Student: Which surface does this 66-residue minibinder cover on its target, a plasmid stabilization protein from Nostocales?

The target sequence is: MMTLVLASSFKRAFKRLVRRQPELQERIEERLTLLASDPFDPLLQTHKLKGKLSGAWACSVDYDCRIVFNFVQNPESDQEEILLIDIGSHDEVY

The starting binder is: MLNMTDAELIAHVEELGRRYGSITRNGDDYVFRPDPGLSGAELARFARMVVAFLYSDDPEEFLRNQ

Predicted complex (target, then binder):
Amino acid sequence: MMTLVLASSFKRAFKRLVRRQPELQERIEERLTLLASDPFDPLLQTHKLKGKLSGAWACSVDYDCRIVFNFVQNPESDQEEILLIDIGSHDEVY
Amino acid sequence: MLNMTDAELIAHVEELGRRYGSITRNGDDYVFRPDPGLSGAELARFARMVVAFLYSDDPEEFLRNQ
């Protein structure tokens, strides 16, 4: 199981997104479940970002919606944690 | 509708998280640690509580939906 760290930027982006598209809430629940279980599950389509977001990762929520995150190391354990940074459409997150 | 401070909301989410893991605040961030060995359904419920907290503009409304 992976620890999820919710950055304030992710919370703001989530609220903005679901205000416009409340139907995405259930799909986002599914993606967070998969991220906590296996961030490389094929359903997530996890991939590394390039350009100005280099070093970050993204996974798919739907066709035009993705979650941006990083893997961070917990210095007190052997396990990586997932830092959730942003969520939204391609234009909103890039 | 009942008013609830951020501290009260965090305490309610922490109580739910104790069933399935731990939830702590780190500055402006919320750290959600699911217990090892949760079933898929238990982890999905933990994630549902995370999303419901993030989605709600009104913490009292979030808590009433529990």
């Amino acid at each position: 199981m992976m620890t999820l760290v919710l950055a304030s930027s992710f919370k703001r982006a989530f609220k903005r997104l679901v205000r416009r598209q409340p139907e995405l809430q259930e799909r986002i629940e599914e993606r967070l479940t998969l991220l906590a279980s296996d961030p490389f599950d094929p359903l997530l389509q996890t991939h590394k970002l390039k350009g100005k977001l280099s070093g970050a990762w993204a996974c798919s929520v739907d066709y035009d919606c993705r979650i941006v995150f990083n893997f961070v190391q917990n210095p007190e354990s052997d396990q990586e944690e997932i830092l959730l940074i942003d969520i939204g459409s391609h234009d909103e997150v890039y | 509708m009942l008013n609830m401070t951020d501290a009260e909301l965090i305490a309610h989410v922490e109580e739910l998280g104790r069933r399935y893991g731990s939830i702590t605040r780190n500055g402006d961030d919320y750290v959600f640690r699911p217990d090892p060995g949760l079933s898929g359904a238990e982890l999905a419920r933990f994630a549902r509580m995370v999303v419901a907290f993030l989605y709600s503009d009104d913490p009292e409304e979030f808590l009433r939906n529990q």

Tutor: It covers a strand near the target's N terminus and the helices beside it. The binder's second strand pairs with that strand, with backbone hydrogen bonds from binder Y30 to target L6 and from binder F32 to target L4. Its second helix lies across target residues including F14, Q25, E29, L32 and T33. All structures and changes in binding discussed here are computed, not measured.

Student: Does the mutant with D to Y at binder position 28 show enhanced affinity over the start?

Tutor: No, its predicted affinity is comparable. In this loop, aspartate only grazes target L6 and S8, and tyrosine only grazes S8. The ring finds little to rest on, and the start remains the running best.

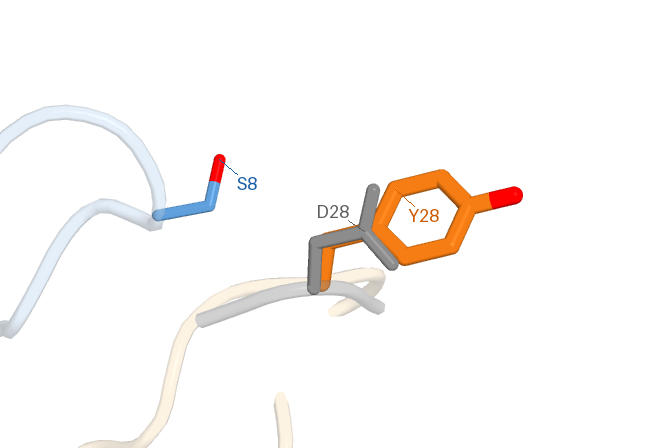
D to Y at position 28 is shown near target S8, with the old side chain gray, the new one orange and target residues blue. Throughout, dashed lines are the polar contacts of just the one model drawn; the text goes by what most predictions agree on, which may be fewer bonds.

Student: Does N to R at position 26 improve complementarity at the interface?

Tutor: Yes, predicted binding improves, and this mutant becomes the running best. N26, on the binder's first strand, has no lasting target contact. The longer, positive arginine reaches target P75 and forms a salt bridge with E81. That may help in this setting, though it need not make the bridge essential.

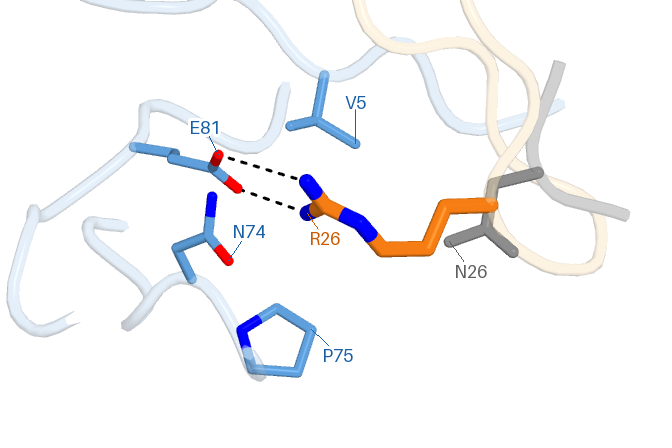
N to R at position 26 is shown with target V5, N74, P75 and E81.

Student: Might V to L at position 51 be expected to bind more poorly?

Tutor: No, binding is expected to be similar, so valine stays. From the second helix it meets target F14, Q25 and E29, while leucine meets only F14 and Q25. The extra carbon brings no evident benefit.

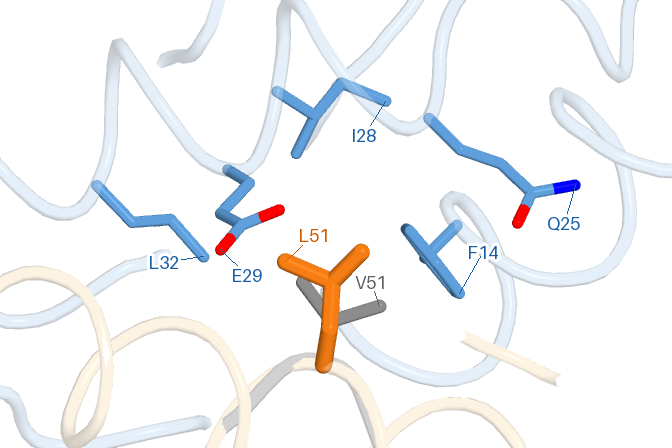
V to L at position 51 is shown with target F14, Q25, I28, E29 and L32.

Student: If a mutant were made with L to R at position 2 and Y to H at position 55, would it lose grip?

Tutor: No, its modelled grip stays the same, and neither swap is kept. Neither residue at loop position 2 holds a target contact. On the second helix, Y55 lies against target F14, V18 and Q25. The smaller histidine gives up V18 but hydrogen bonds to Q25, possibly an even trade.

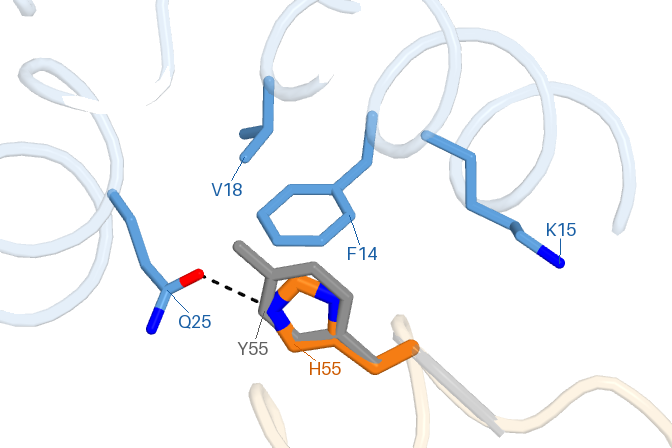
Y to H at position 55 is shown with target F14, K15, V18 and Q25.

Student: Does F to A at position 32 reduce binding?

Tutor: No, it increases predicted binding and joins the running best. This second-strand residue keeps its backbone hydrogen bond to target L4 but stops touching L6, which binder Y30 now packs against. Binder D57 gains a salt bridge with target R19, while binder V31 and Y55 lose their packing against target V5 and Q25, respectively. Perhaps removing the bulky ring lets the surrounding interface settle more comfortably.

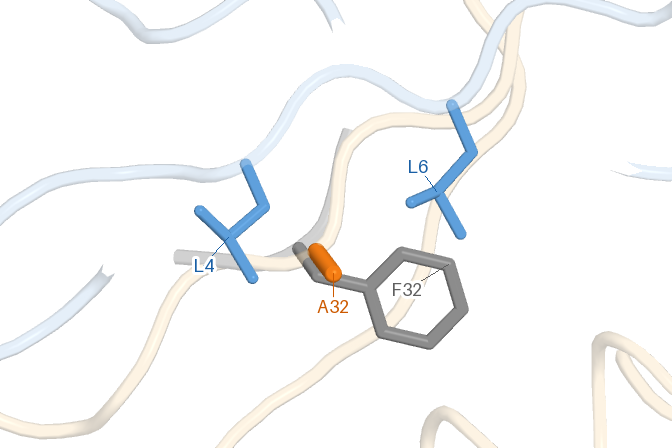
F to A at position 32 is shown with target L4 and L6.

Student: Does the mutant with A to I at position 32 and R to P at position 33 show enhanced affinity?

Tutor: No, predicted affinity is greatly diminished, and both swaps are dropped. Beforehand, binder A32 hydrogen bonds to target L4, and binder R33 forms a salt bridge with target E81. The mutant cannot be placed reliably on the target, so its contacts are unknown. Proline lacks a backbone NH and may distort the pairing strand, and isoleucine may crowd it, but their effects cannot be separated.

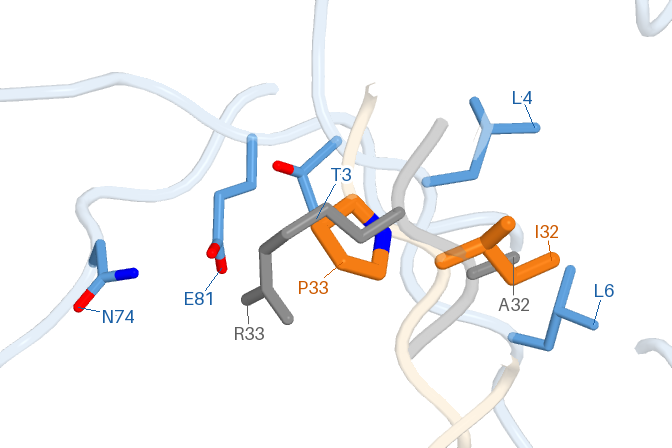
A to I at position 32 and R to P at position 33 are shown with target T3, L4, L6, N74 and E81.

Student: Do R to E at position 48 and S to V at position 56 improve complementarity?

Tutor: Yes, predicted binding improves greatly, and both enter the running best. On the second helix, E48 still touches target E29 but lacks arginine's salt bridge to it. In the following loop, V56 keeps serine's backbone hydrogen bond to target K11 and loses the one to K15.

Elsewhere, binder Y30 gains packing against target K11, binder F46 meets target L4, and binder Y55 hydrogen bonds to target Q25, while binder D57 loses its bridge to target R19. The local losses do not explain the gain. The helix may sit better overall, but neither swap can take the credit alone.

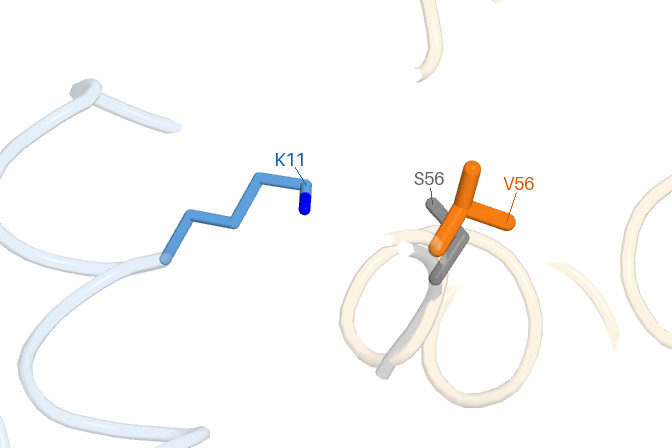
S to V at position 56 is shown with target K11.

Student: Might E to R at position 14 be expected to bind more poorly?

Tutor: No, similar binding is expected, and glutamate stays. Neither side chain at this first-helix position keeps in touch with the target, which probably explains why reversing the charge matters little. Binder Y30 and F53 lose their packing against target K11 without apparent cost.

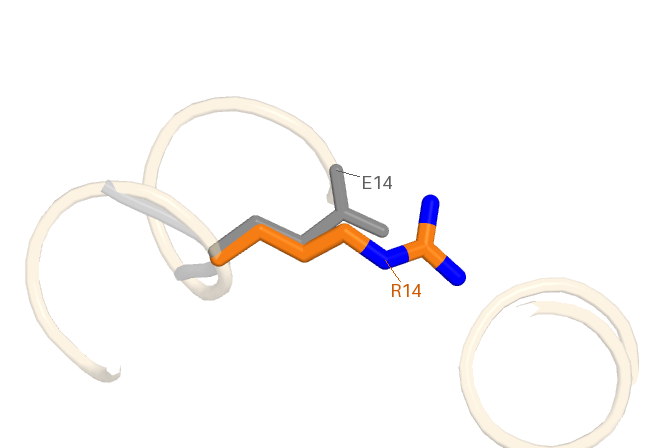
E to R at position 14 is shown, with no target residue close enough to draw.

Student: Would a mutant with F to M at position 53 lose grip?

Tutor: Yes, its grip is predicted to loosen, so phenylalanine stays. Its ring, on the second helix, rests against target L6 and K11, whereas methionine makes only a backbone hydrogen bond to K11. Binder L54 picks up target L6, but binder Y30 loses target K11 and binder E48 loses target E29. A broad, rigid ring probably covers the leucine and the lysine's hydrocarbon stem better than a flexible chain does.

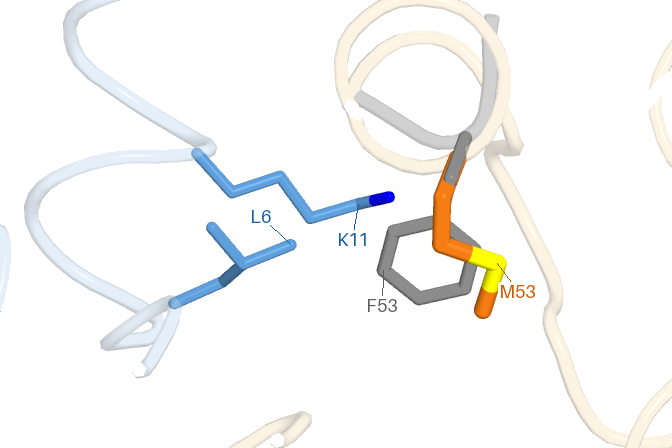
F to M at position 53 is shown with target L6 and K11.

Student: Does R to E at position 33 reduce binding?

Tutor: No, predicted binding holds, and the running best is unchanged. Binder R33 now lies against target T3, which glutamate only brushes. Strand pairing relies on the backbone, which may be why either charge serves here.

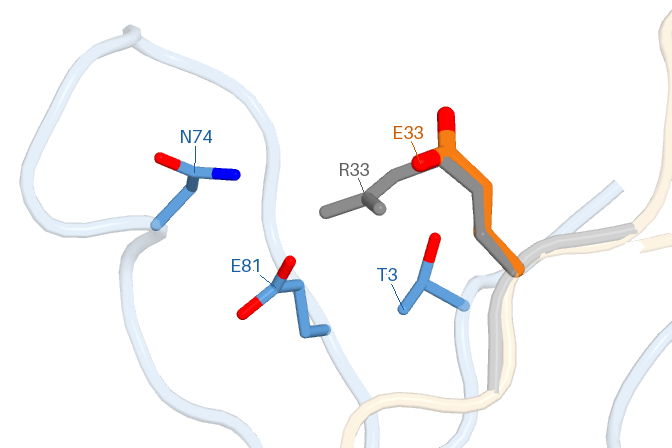
R to E at position 33 is shown with target T3, N74 and E81.

Student: Does the mutant with M to I at binder position 1 show enhanced affinity?

Tutor: No, computed affinity is comparable, so methionine stays. It rests against target Q25, which the shorter, branched isoleucine hardly reaches. This contact from the tip of the chain seems to contribute little.

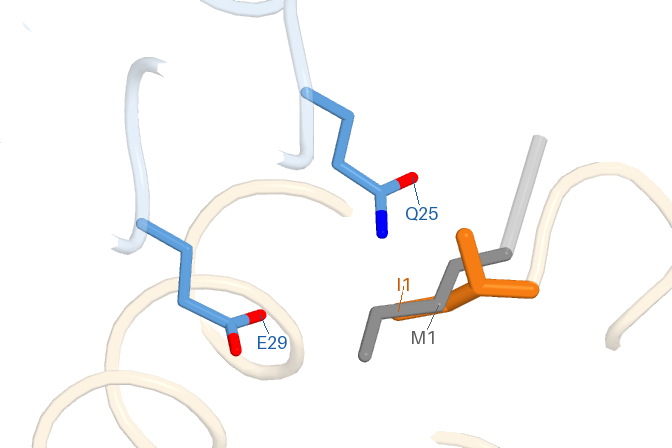
M to I at position 1 is shown with target Q25 and E29.

Student: Does L to K at position 38 improve complementarity?

Tutor: No, predicted binding is unchanged, and leucine stays. This loop residue makes a nonpolar contact with the target's M1 that mostly disappears with the charged lysine. Binder F46 gains contact with target A36, which may compensate.

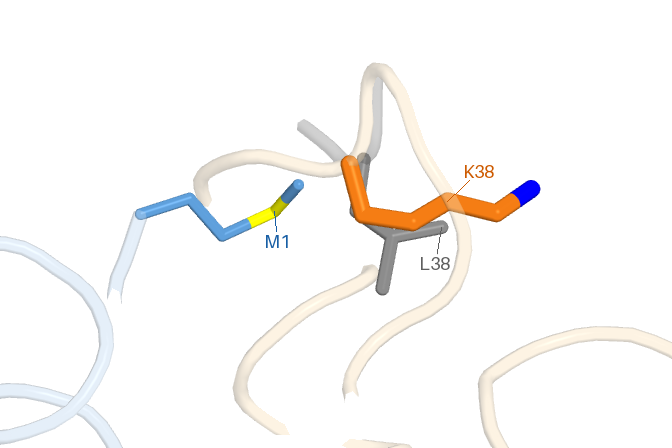
L to K at position 38 is shown with target M1.

Student: Might A to I at position 32 with A to L at position 47 be expected to bind more poorly?

Tutor: Yes, far poorer binding is expected, and both alanines stay. Binder I32 keeps the backbone bond and packing with target L4 and adds L6. On the second helix, L47 meets target L32 and T33, as alanine does. Binder E48 gains a backbone hydrogen bond to target E29, and binder L54 reaches target L6.

However, binder P34, L38 and L43 lose target M2, M1 and S37, respectively. The added bulk may prop that end of the interface open. Both mutants containing I32 fare badly, but neither isolates it.

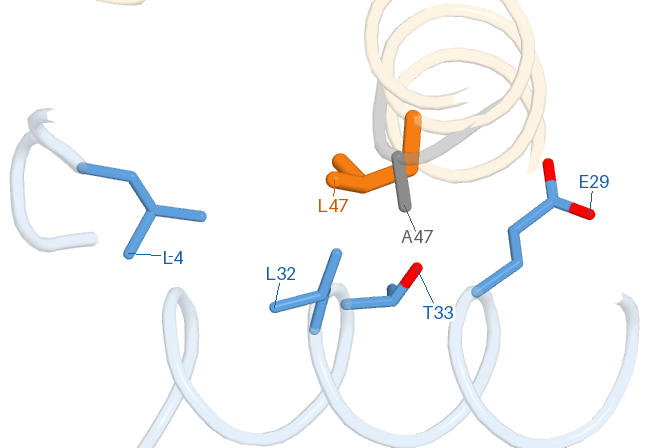
A to L at position 47 is shown with target L4, E29, L32 and T33.

Student: Would a mutant with A to G at position 44 lose grip?

Tutor: No, its predicted grip stays the same, and the swap is not kept. This second-helix alanine only skims target T33. Glycine skims E29 and T33, and binder A47 gains contact with target E29. The methyl group appears dispensable.

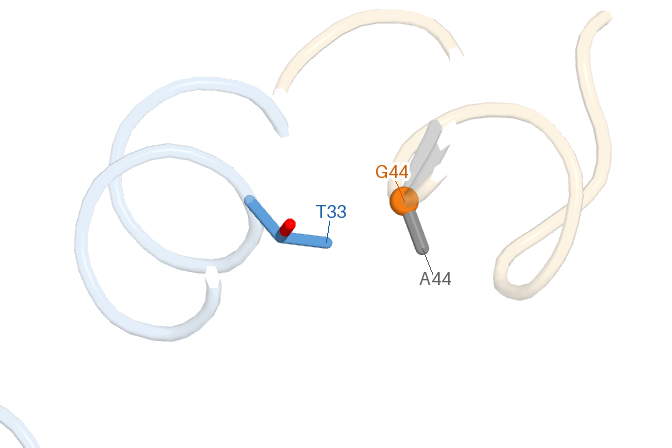
A to G at position 44 is shown with target T33.

Student: Do L to P at position 2 and D to L at position 28 reduce binding?

Tutor: No, modelled binding holds, and neither loop swap is carried forward. In the running best, binder L2 touches target R19 and P22, while proline merely grazes Q25. Position 28 has only a glancing contact with target S8 either way. Both sites look peripheral.

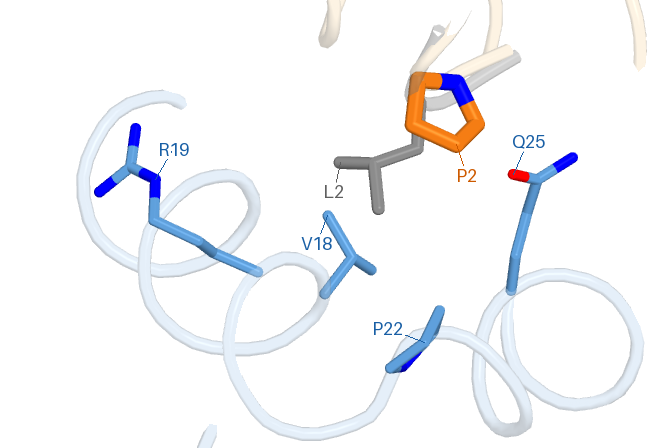
L to P at position 2 is shown with target V18, R19, P22 and Q25.

Student: Does the mutant with R to E at position 26 show enhanced affinity?

Tutor: No, predicted affinity is comparable, and arginine stays. Glutamate loses both the packing against target P75 and the salt bridge with E81. Despite arginine's earlier advantage over asparagine, those interactions seem unnecessary in this background, and the contacts do not explain why.

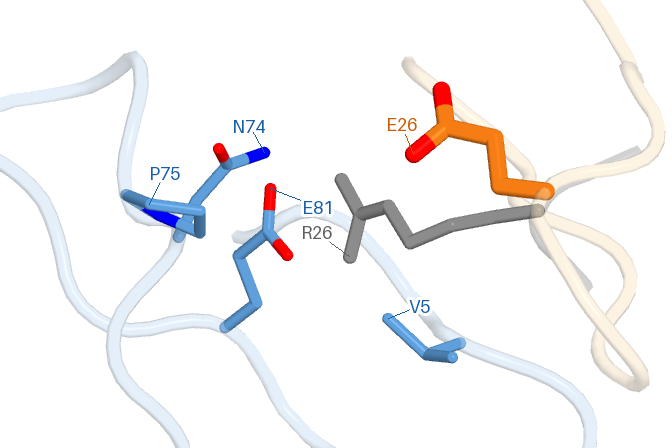
R to E at position 26 is shown with target V5, N74, P75 and E81.

Student: Does N to H at position 3 improve complementarity?

Tutor: No, computed binding is unchanged, so asparagine stays. Neither polar side chain finds a steady partner on the target from this loop.

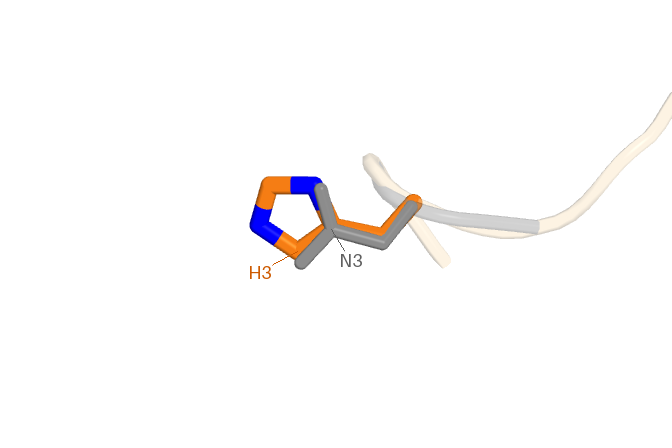
N to H at position 3 is shown, with no target residue close enough to draw.

Student: Might R to K at position 26 with Y to L at position 55 be expected to bind more poorly?

Tutor: No, similar binding is expected, and the running best stands. Lysine keeps the positive charge but loses target P75 and E81. Leucine keeps target F14 but gives up V18 and Q25, including the hydrogen bond. Binder L2 now meets target V18, and binder E48 gains a backbone hydrogen bond to target E29, perhaps offsetting the losses.

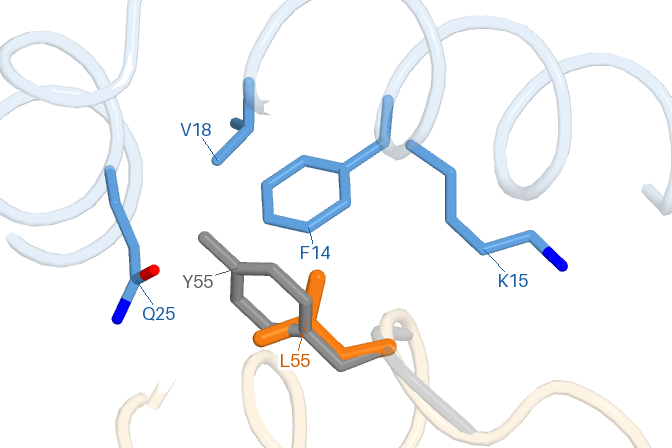
Y to L at position 55 is shown with target F14, K15, V18 and Q25.

Student: Would a mutant with Y to F at position 30 and Y to L at position 55 lose grip?

Tutor: No, its predicted grip stays the same, and neither swap is kept. Binder F30 preserves the backbone bond to target L6 and the packing against L6 and K11, so the hydroxyl seems unneeded. Binder L55 again keeps only target F14. Binder L2 and A47 gain contacts with target V18 and E29, respectively, and binder D57 forms a salt bridge with target R19.

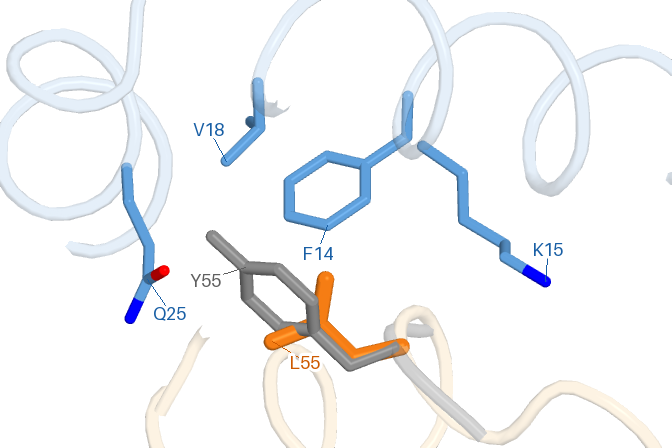
Y to L at position 55 is shown beside target F14, K15, V18 and Q25.

Student: Which design ranks best overall?

Tutor: It combines N to R at position 26, F to A at position 32, R to E at position 48 and S to V at position 56. It is predicted to bind far better than the start, with a confidently modelled interface.

Its sequence is: MLNMTDAELIAHVEELGRRYGSITRRGDDYVARPDPGLSGAELARFAEMVVAFLYVDDPEEFLRNQ

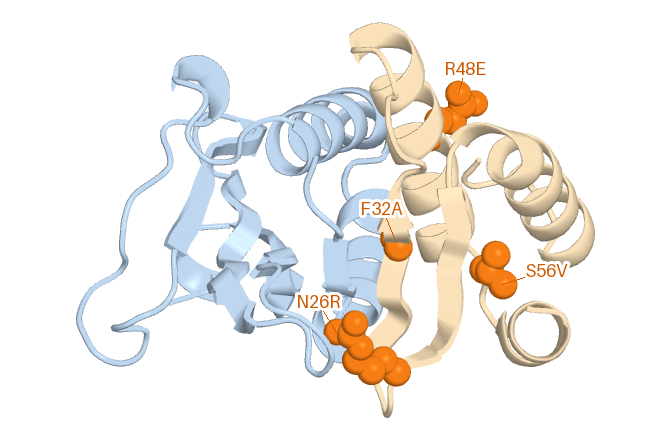
The whole final complex is shown with the target pale blue, the binder pale orange and the side chains that differ from the start as orange spheres.

Student: So what does this target want from a binder?

Tutor: The predictions favor a strand that pairs with target L4 and L6 through the backbone of binder positions 32 and 30, with a small alanine at 32. Either tyrosine or phenylalanine serves at 30. Beside it, they favor a largely nonpolar helix face, with an aromatic ring at 53 against target L6 and K11. Binder L43, F46, V50 and L54 also line that face, though no swap tests them. Positions 51 and 55 accept some variety, and every version tried keeps contact with target F14.

Binder E48 and V56 are favored as a pair. Arginine at 26 beats asparagine, but its salt bridge appears optional in the final design, and the swaps at positions 1 to 3, 14, 28, 38 and 44 matter little. The predictions argue against methionine at 53, against enlarging 32 and 47 together, and against combining isoleucine at 32 with proline at 33 in the pairing strand.